# Swapping side chains on a minibinder for a treble-clef zinc finger

Our target was the FBP C-terminal treble-clef zinc finger from Humidesulfovibrio mexicanus. The site combined a stretch of strand with exposed loops, mixing hydrophobic and charged side chains.

Target sequence: MESMTAATILAAFTRRQRRYVVLPDLGGVDWERLDYLGWAHASGHMAYVVYNHERPAVGLVLRRTKLTGAQRPKLCSWCLTTHQGCGVNLFTAQIGDNAARVHGDYVCNDLRCSAYVRGLLRTGVGQMRETITVGERVARLRTNVERFIRSVYGEGAQV

Starting minibinder: GPLQTVFLEYEDDRGRPQRLEIILRPDGSATVRRRGKEVEAANLEDLVQAYSRELREEARRRAQ

Computed backbone of the complex, before any changes:
């Protein structure tokens, strides 16, 4: 993705959303190897995603569900990486102004999908065999993130 | 080696939680189960196609 500053990241969020946004440390971010920038709030209950491809960036304010009970292996809905334990979590975004209306996906808890699809990070557990290139895996990841964005903001979102 | 059961969780078009049960083999192939039906997936692309097909079939059945 194209590099961003603190100011351009904040501009990806609405005025209402910015009340909940805490910026990450941007030092050392490898922008060329990211499909989205994702980070967690220090509390652990909130997370943020900024998606910036070919247009104005789109920001997501996400809640992370508390992991309870059995820690069964799961696939991330975005990158399709298999994780053990707490490696996949439910992330939800509010749809419109109604706090009771949410859309959710099960996603890599560390929000490092871009690293997993490029082989820069591994989970240490068995994966299904891939038959497509890294570039095609990146395209699939971007398609899945864009689908999530459209579910949250509607077809009028510029992704 | 041992078989590993993995889940892909999603919501159907009515917002109801659903899951695919994926019985992953050491060679990276899997048996995919949903609602008592089993389909073989030699690779992740086969899984993606089976998952996409299942969602389209579910929508078609409801349209009737």

The binder's first strand paired with the backbone of the target's Pro73 and Leu75, while its other strands and its helix gathered around the target's Met128 and Arg129. Throughout, positions up to 64 refer to the binder, and all higher ones to the target.

Every structure and outcome here came from a prediction model, and real binding may differ. In each round, a script made swaps in the best design so far, the incumbent.

## Round 1: V6F, L24H, A42W

Relative to the incumbent, this trio was predicted to bind far worse. Val6 had nestled among the target's Pro73, Lys74, Leu75 and Thr82, Leu24 had rested on Gly126 through Met128, and Ala42 had made a backbone hydrogen bond to Arg129. The bulkier rings may have crowded these spots, but the model found no reliable pose. We kept the starting design.

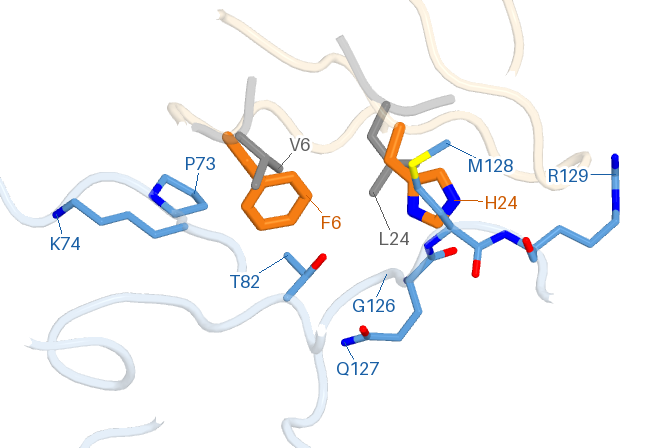
V6F and L24H near the target's Pro73, Thr82 and Met128, with old side chains gray, new ones orange and target residues blue. Here and below, any dashes link polar atoms that lie close in one sampled model; the text goes by what most predictions agree on, which may be fewer bonds.

## Round 2: F7Y, L44Y, L47F

With these swaps, the target was expected to be held far more weakly. Phe7 had supplied the strand pairing, while Leu44 and Leu47 both touched the target's Met128. Perhaps aromatic rings fitted there less well than leucines, though no convincing complex emerged to show it.

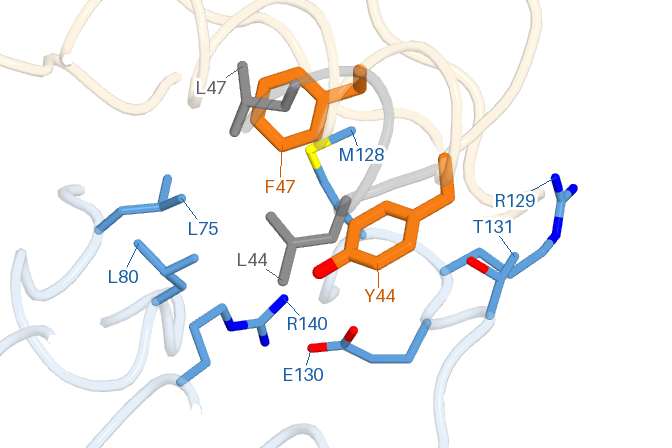
L44Y and L47F beside the target's Leu80, Met128 and Glu130.

## Round 3: L24V, D27S, A30G

The predicted effect here was much weaker binding. Leu24 and Ala30 had flanked the target's Met128, and Asp27 had formed a salt bridge with Arg129. Trimming them plausibly cost both hydrophobic surface and charge pairing, but the variant's placement was uncertain.

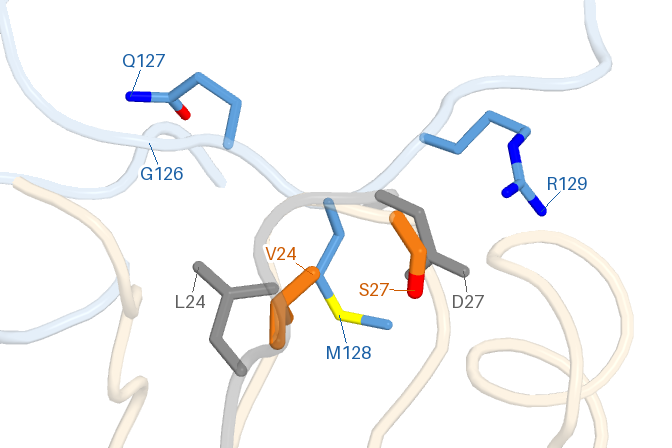
L24V and D27S near the target's Gln127, Met128 and Arg129.

## Round 4: V6N, E9V

Against the incumbent, this pair was computed to bind far worse. Asparagine put a polar amide in Val6's largely hydrophobic seat, and valine could not replace Glu9's salt bridge to the target's Lys74. Either might have mattered; the model could not settle on a pose.

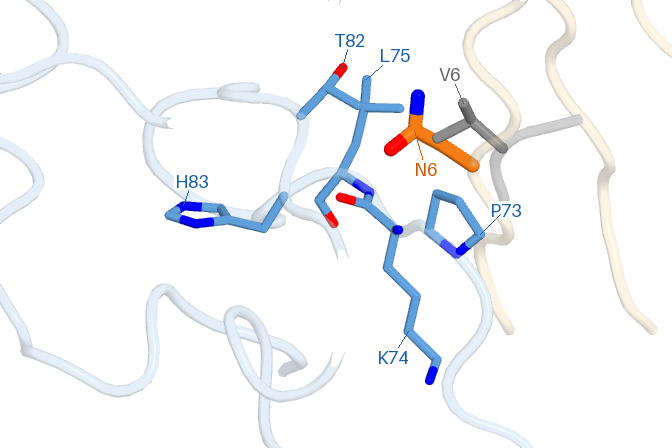
V6N among the target's Pro73, Lys74, Leu75 and Thr82.

## Round 5: Q4W, T5K, L47H

With these adopted, the predicted grip on the target was far looser. Gln4 had leaned on the target's Pro73, which Thr5 only grazed. Histidine at 47 may have been too polar a neighbour for Met128, but no trustworthy pose tested that idea.

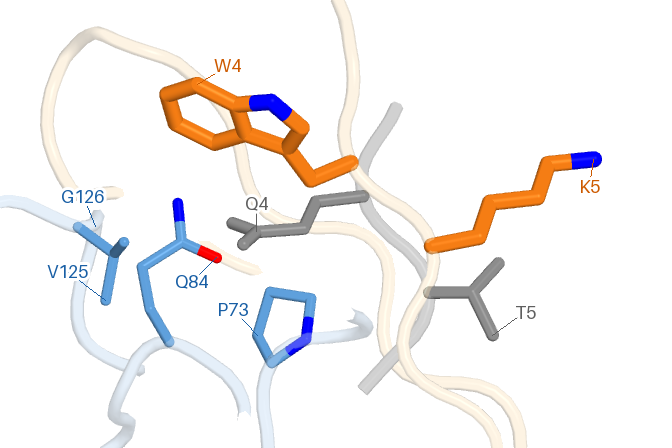
Q4W and T5K near the target's Pro73 and Gln84.

## Round 6: I22M, D27Y

The expected effect was a steep drop in binding. Ile22 had sat against the target's Leu75. Methionine stayed hydrophobic but was more flexible, while tyrosine removed the charge facing Arg129. The complex was too uncertain to separate them.

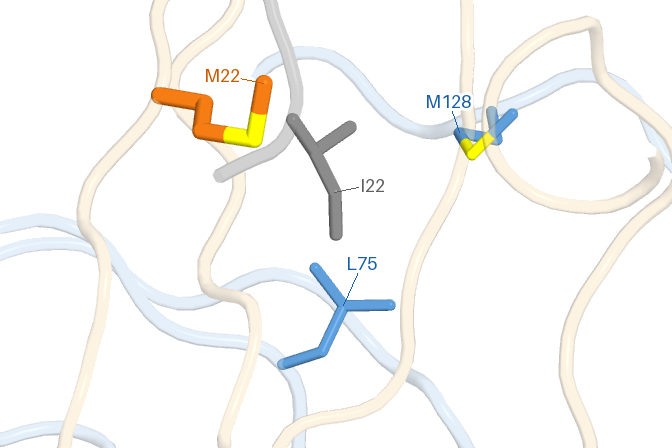
I22M beside the target's Leu75 and Met128.

## Round 7: L8N, I22F

Compared with the incumbent, these swaps were predicted to bind far worse. Leu8 had only brushed the target's Leu75 and Ser77, but asparagine may have weakened the binder's strand, and phenylalanine may have crowded Leu75. No dependable pose appeared, so the starting design remained the incumbent.

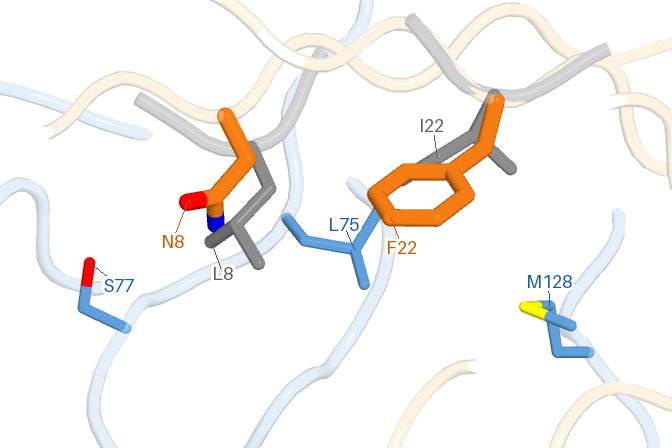
L8N and I22F near the target's Leu75, Ser77 and Met128.

## Round 8: E11L, I23L, R34Y

With these swaps, the target was expected to be held more tightly. Glu11 had made no lasting contact, whereas Leu11 settled onto the target's Leu90, Gly104 and Tyr106. Leucine suited that nonpolar surface and extended the interface along the first strand.

Positions 23 and 34 made no consistent target contact before or after, and Leu24 lost touch with Gly126. Leu11 was the natural explanation, though it was never tested alone. All three swaps went into the new incumbent.

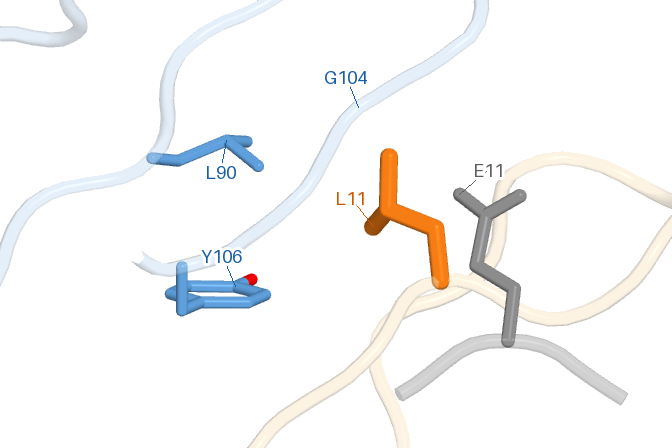
E11L beside the target's Leu90, Gly104 and Tyr106.

## Round 9: E45S, E54A

The predicted effect of this pair was stronger binding. Yet Glu45 gave up a salt bridge with the target's Arg140, Ser45 merely skimmed Thr131 and Ile132, and position 54 stayed off the interface. The contacts did not explain the gain, although alanine does generally favor helices. Both swaps were carried forward.

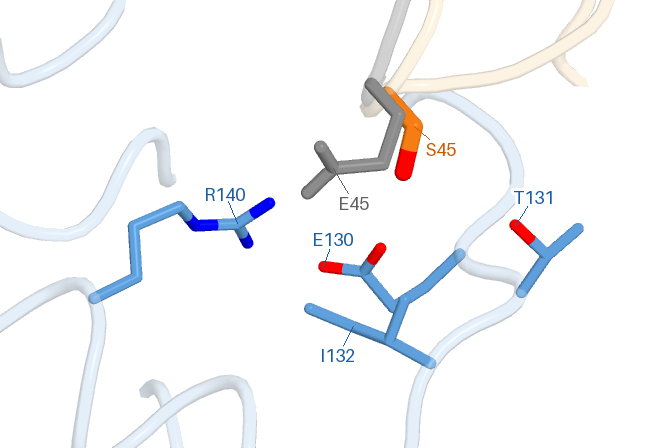
E45S near the target's Thr131, Ile132 and Arg140.

## Round 10: N43Y, V48T

Relative to the incumbent, this variant was expected to bind far worse. Asn43 had lain against the target's Arg129 and Thr131, and Val48 had lightly touched Leu80 and Arg140. Tyrosine added bulk and threonine favored the helix little, but without a credible pose the cause stayed open. The incumbent stood.

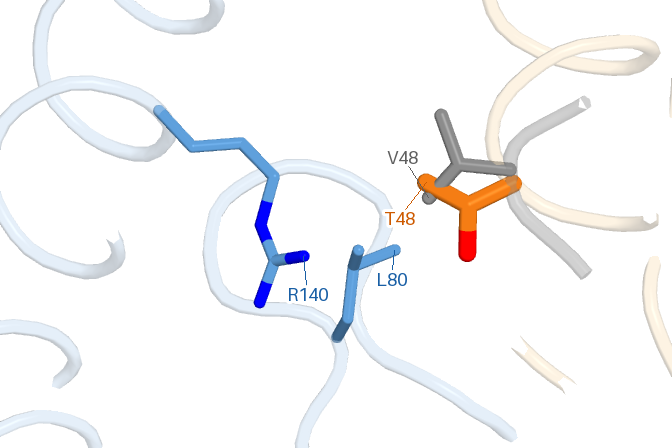
V48T near the target's Leu80 and Arg140.

## Round 11: L24N, D27E

With this pair adopted, the modelled hold on the target was far weaker. Asn24 still touched the target's Met128 but lost Gln127, while Glu27 kept the backbone hydrogen bond to Arg129.

Nearby, Asn43 came away from Arg129 and Thr131, and Leu44 lost its backbone bond to Arg129. Leu8 gained contact with Leu75, and Ile22 with Met128, but these apparently could not make up for a loosened hold on the loop.

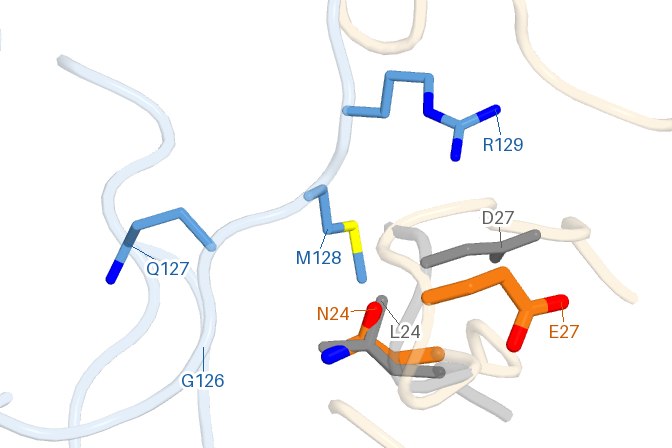
L24N and D27E beside the target's Gln127, Met128 and Arg129.

## Round 12: G28F, A30V

The predicted effect was much weaker binding. Gly28 had bonded backbone to backbone with the target's Arg129, and Ala30 had touched Met128. Such close approaches may leave little room for larger side chains, and glycine permits backbone angles that phenylalanine resists. The model could not place this variant reliably.

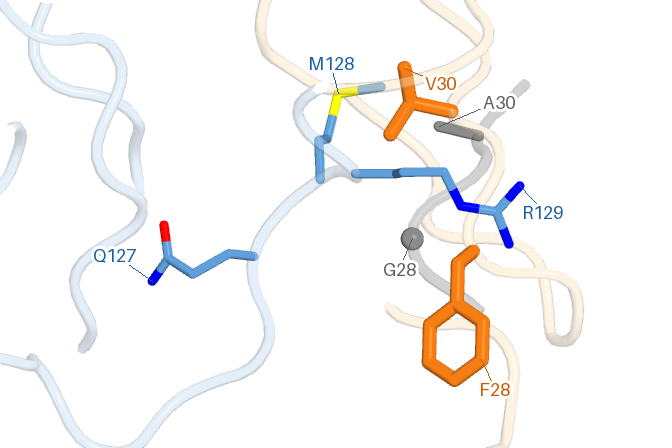
G28F and A30V near the target's Met128 and Arg129.

## Round 13: L11E, S45E

Relative to the incumbent, restoring both glutamates was predicted to give far worse binding. The binder adopted a different pose: Glu11 left the Leu90 and Tyr106 patch for a salt bridge with the target's Arg147, and Glu45 grazed Thr68, Ala70 and Gln71. This suggested that Leu11, Ser45 or both helped fix the binder's position, so we kept them.

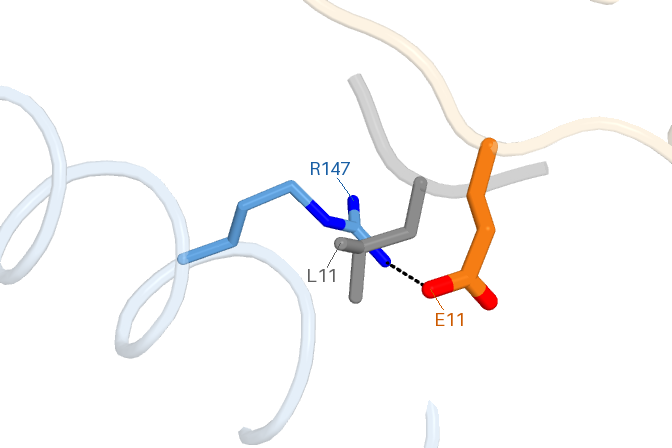
L11E near the target's Arg147, with the old binder laid onto the new pose.

## Round 14: F7L, A30T, L44Q

With these swaps, the target was expected to be held far less firmly. Leu7 preserved the strand pairing and Thr30 still met the target's Met128. Gln44, however, lost Leu80 and the backbone bond to Arg129, perhaps because an amide suited this hydrophobic spot poorly.

Elsewhere, Leu8 left Ser77 and Asn43 left Arg129. The target's Arg72 gained a salt bridge with the binder's Glu21 but also came near the like-charged Arg19.

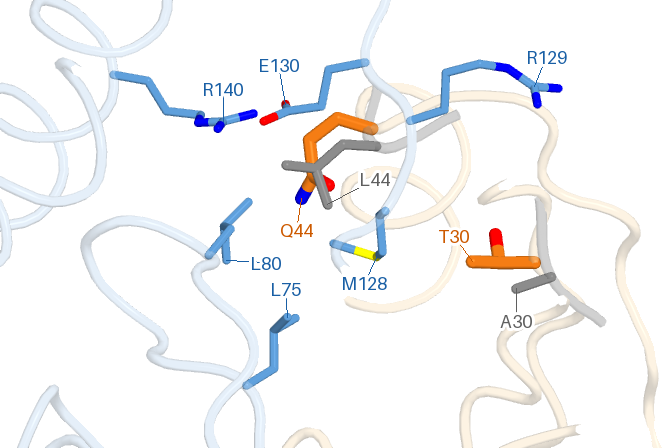
L44Q and A30T near the target's Leu80, Met128 and Arg129.

## Round 15: Q4E, F7I, A30I

The computed effect was far weaker binding. Glu4 lost Gln4's faint contacts, while Ile7 maintained the strand pairing. Ile30 still touched the target's Met128, now joined by Ile22, but Gly28 lost its backbone bond to Arg129, Leu24 left Gln127 and Leu8 left Ser77. Extra bulk at 30 may have nudged the loop away.

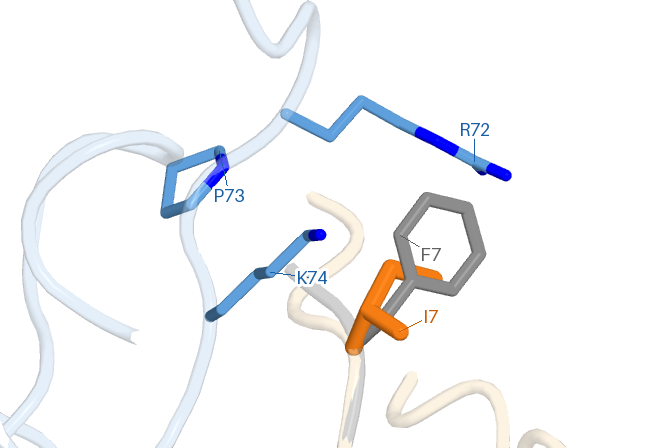
F7I beside the target's Arg72, Pro73 and Lys74.

## Round 16: V6A, F7L, L44R

Against the incumbent, this trio was predicted to bind far worse. Alanine offered less to fill Val6's seat, leucine removed the ring beside the target's Arg72, and arginine brought a charge toward Leu80 and Met128. No reliable pose emerged to apportion the blame.

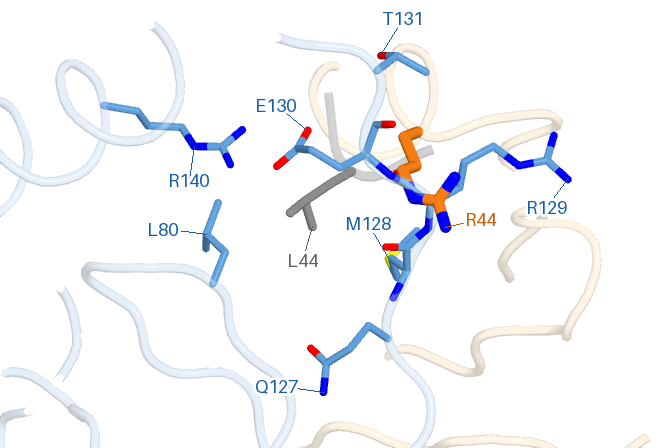
L44R near the target's Leu80, Met128 and Arg140.

## What this target wanted

The best design came from round 9 and carried E11L, I23L, R34Y, E45S and E54A. It was predicted to bind far better than the start, with a confidently modelled interface.

Final sequence: GPLQTVFLEYLDDRGRPQRLEILLRPDGSATVRYRGKEVEAANLSDLVQAYSRALREEARRRAQ

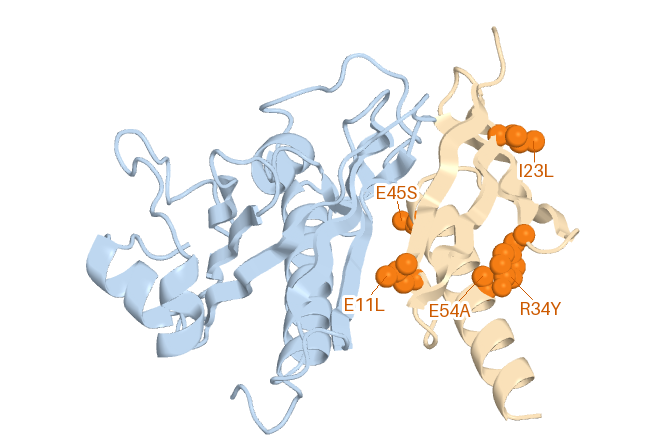
The final complex, with the target pale blue, the binder pale orange and side chains that differ from the start as orange spheres.

Because swaps always came in groups, the preferences at single positions remained inferences. Along the binder's first strand, the predictions favored compact, hydrophobic Val6, Phe7 pairing with the target's backbone, acidic Glu9 facing Lys74, and Leu11 covering Leu90 and Tyr106.

Around the target's Met128, they favored aliphatic Leu24, Leu44 and Leu47 with small Ala30. Asp27, Gly28 and Leu44 held Arg129 through backbone hydrogen bonds, with Asn43 alongside, and the salt bridge from position 45 proved dispensable.

They disfavored variants that added bulk at 28 or 30, put aromatic, polar or charged side chains in place of the leucines around Met128, or restored the glutamates at 11 and 45 together.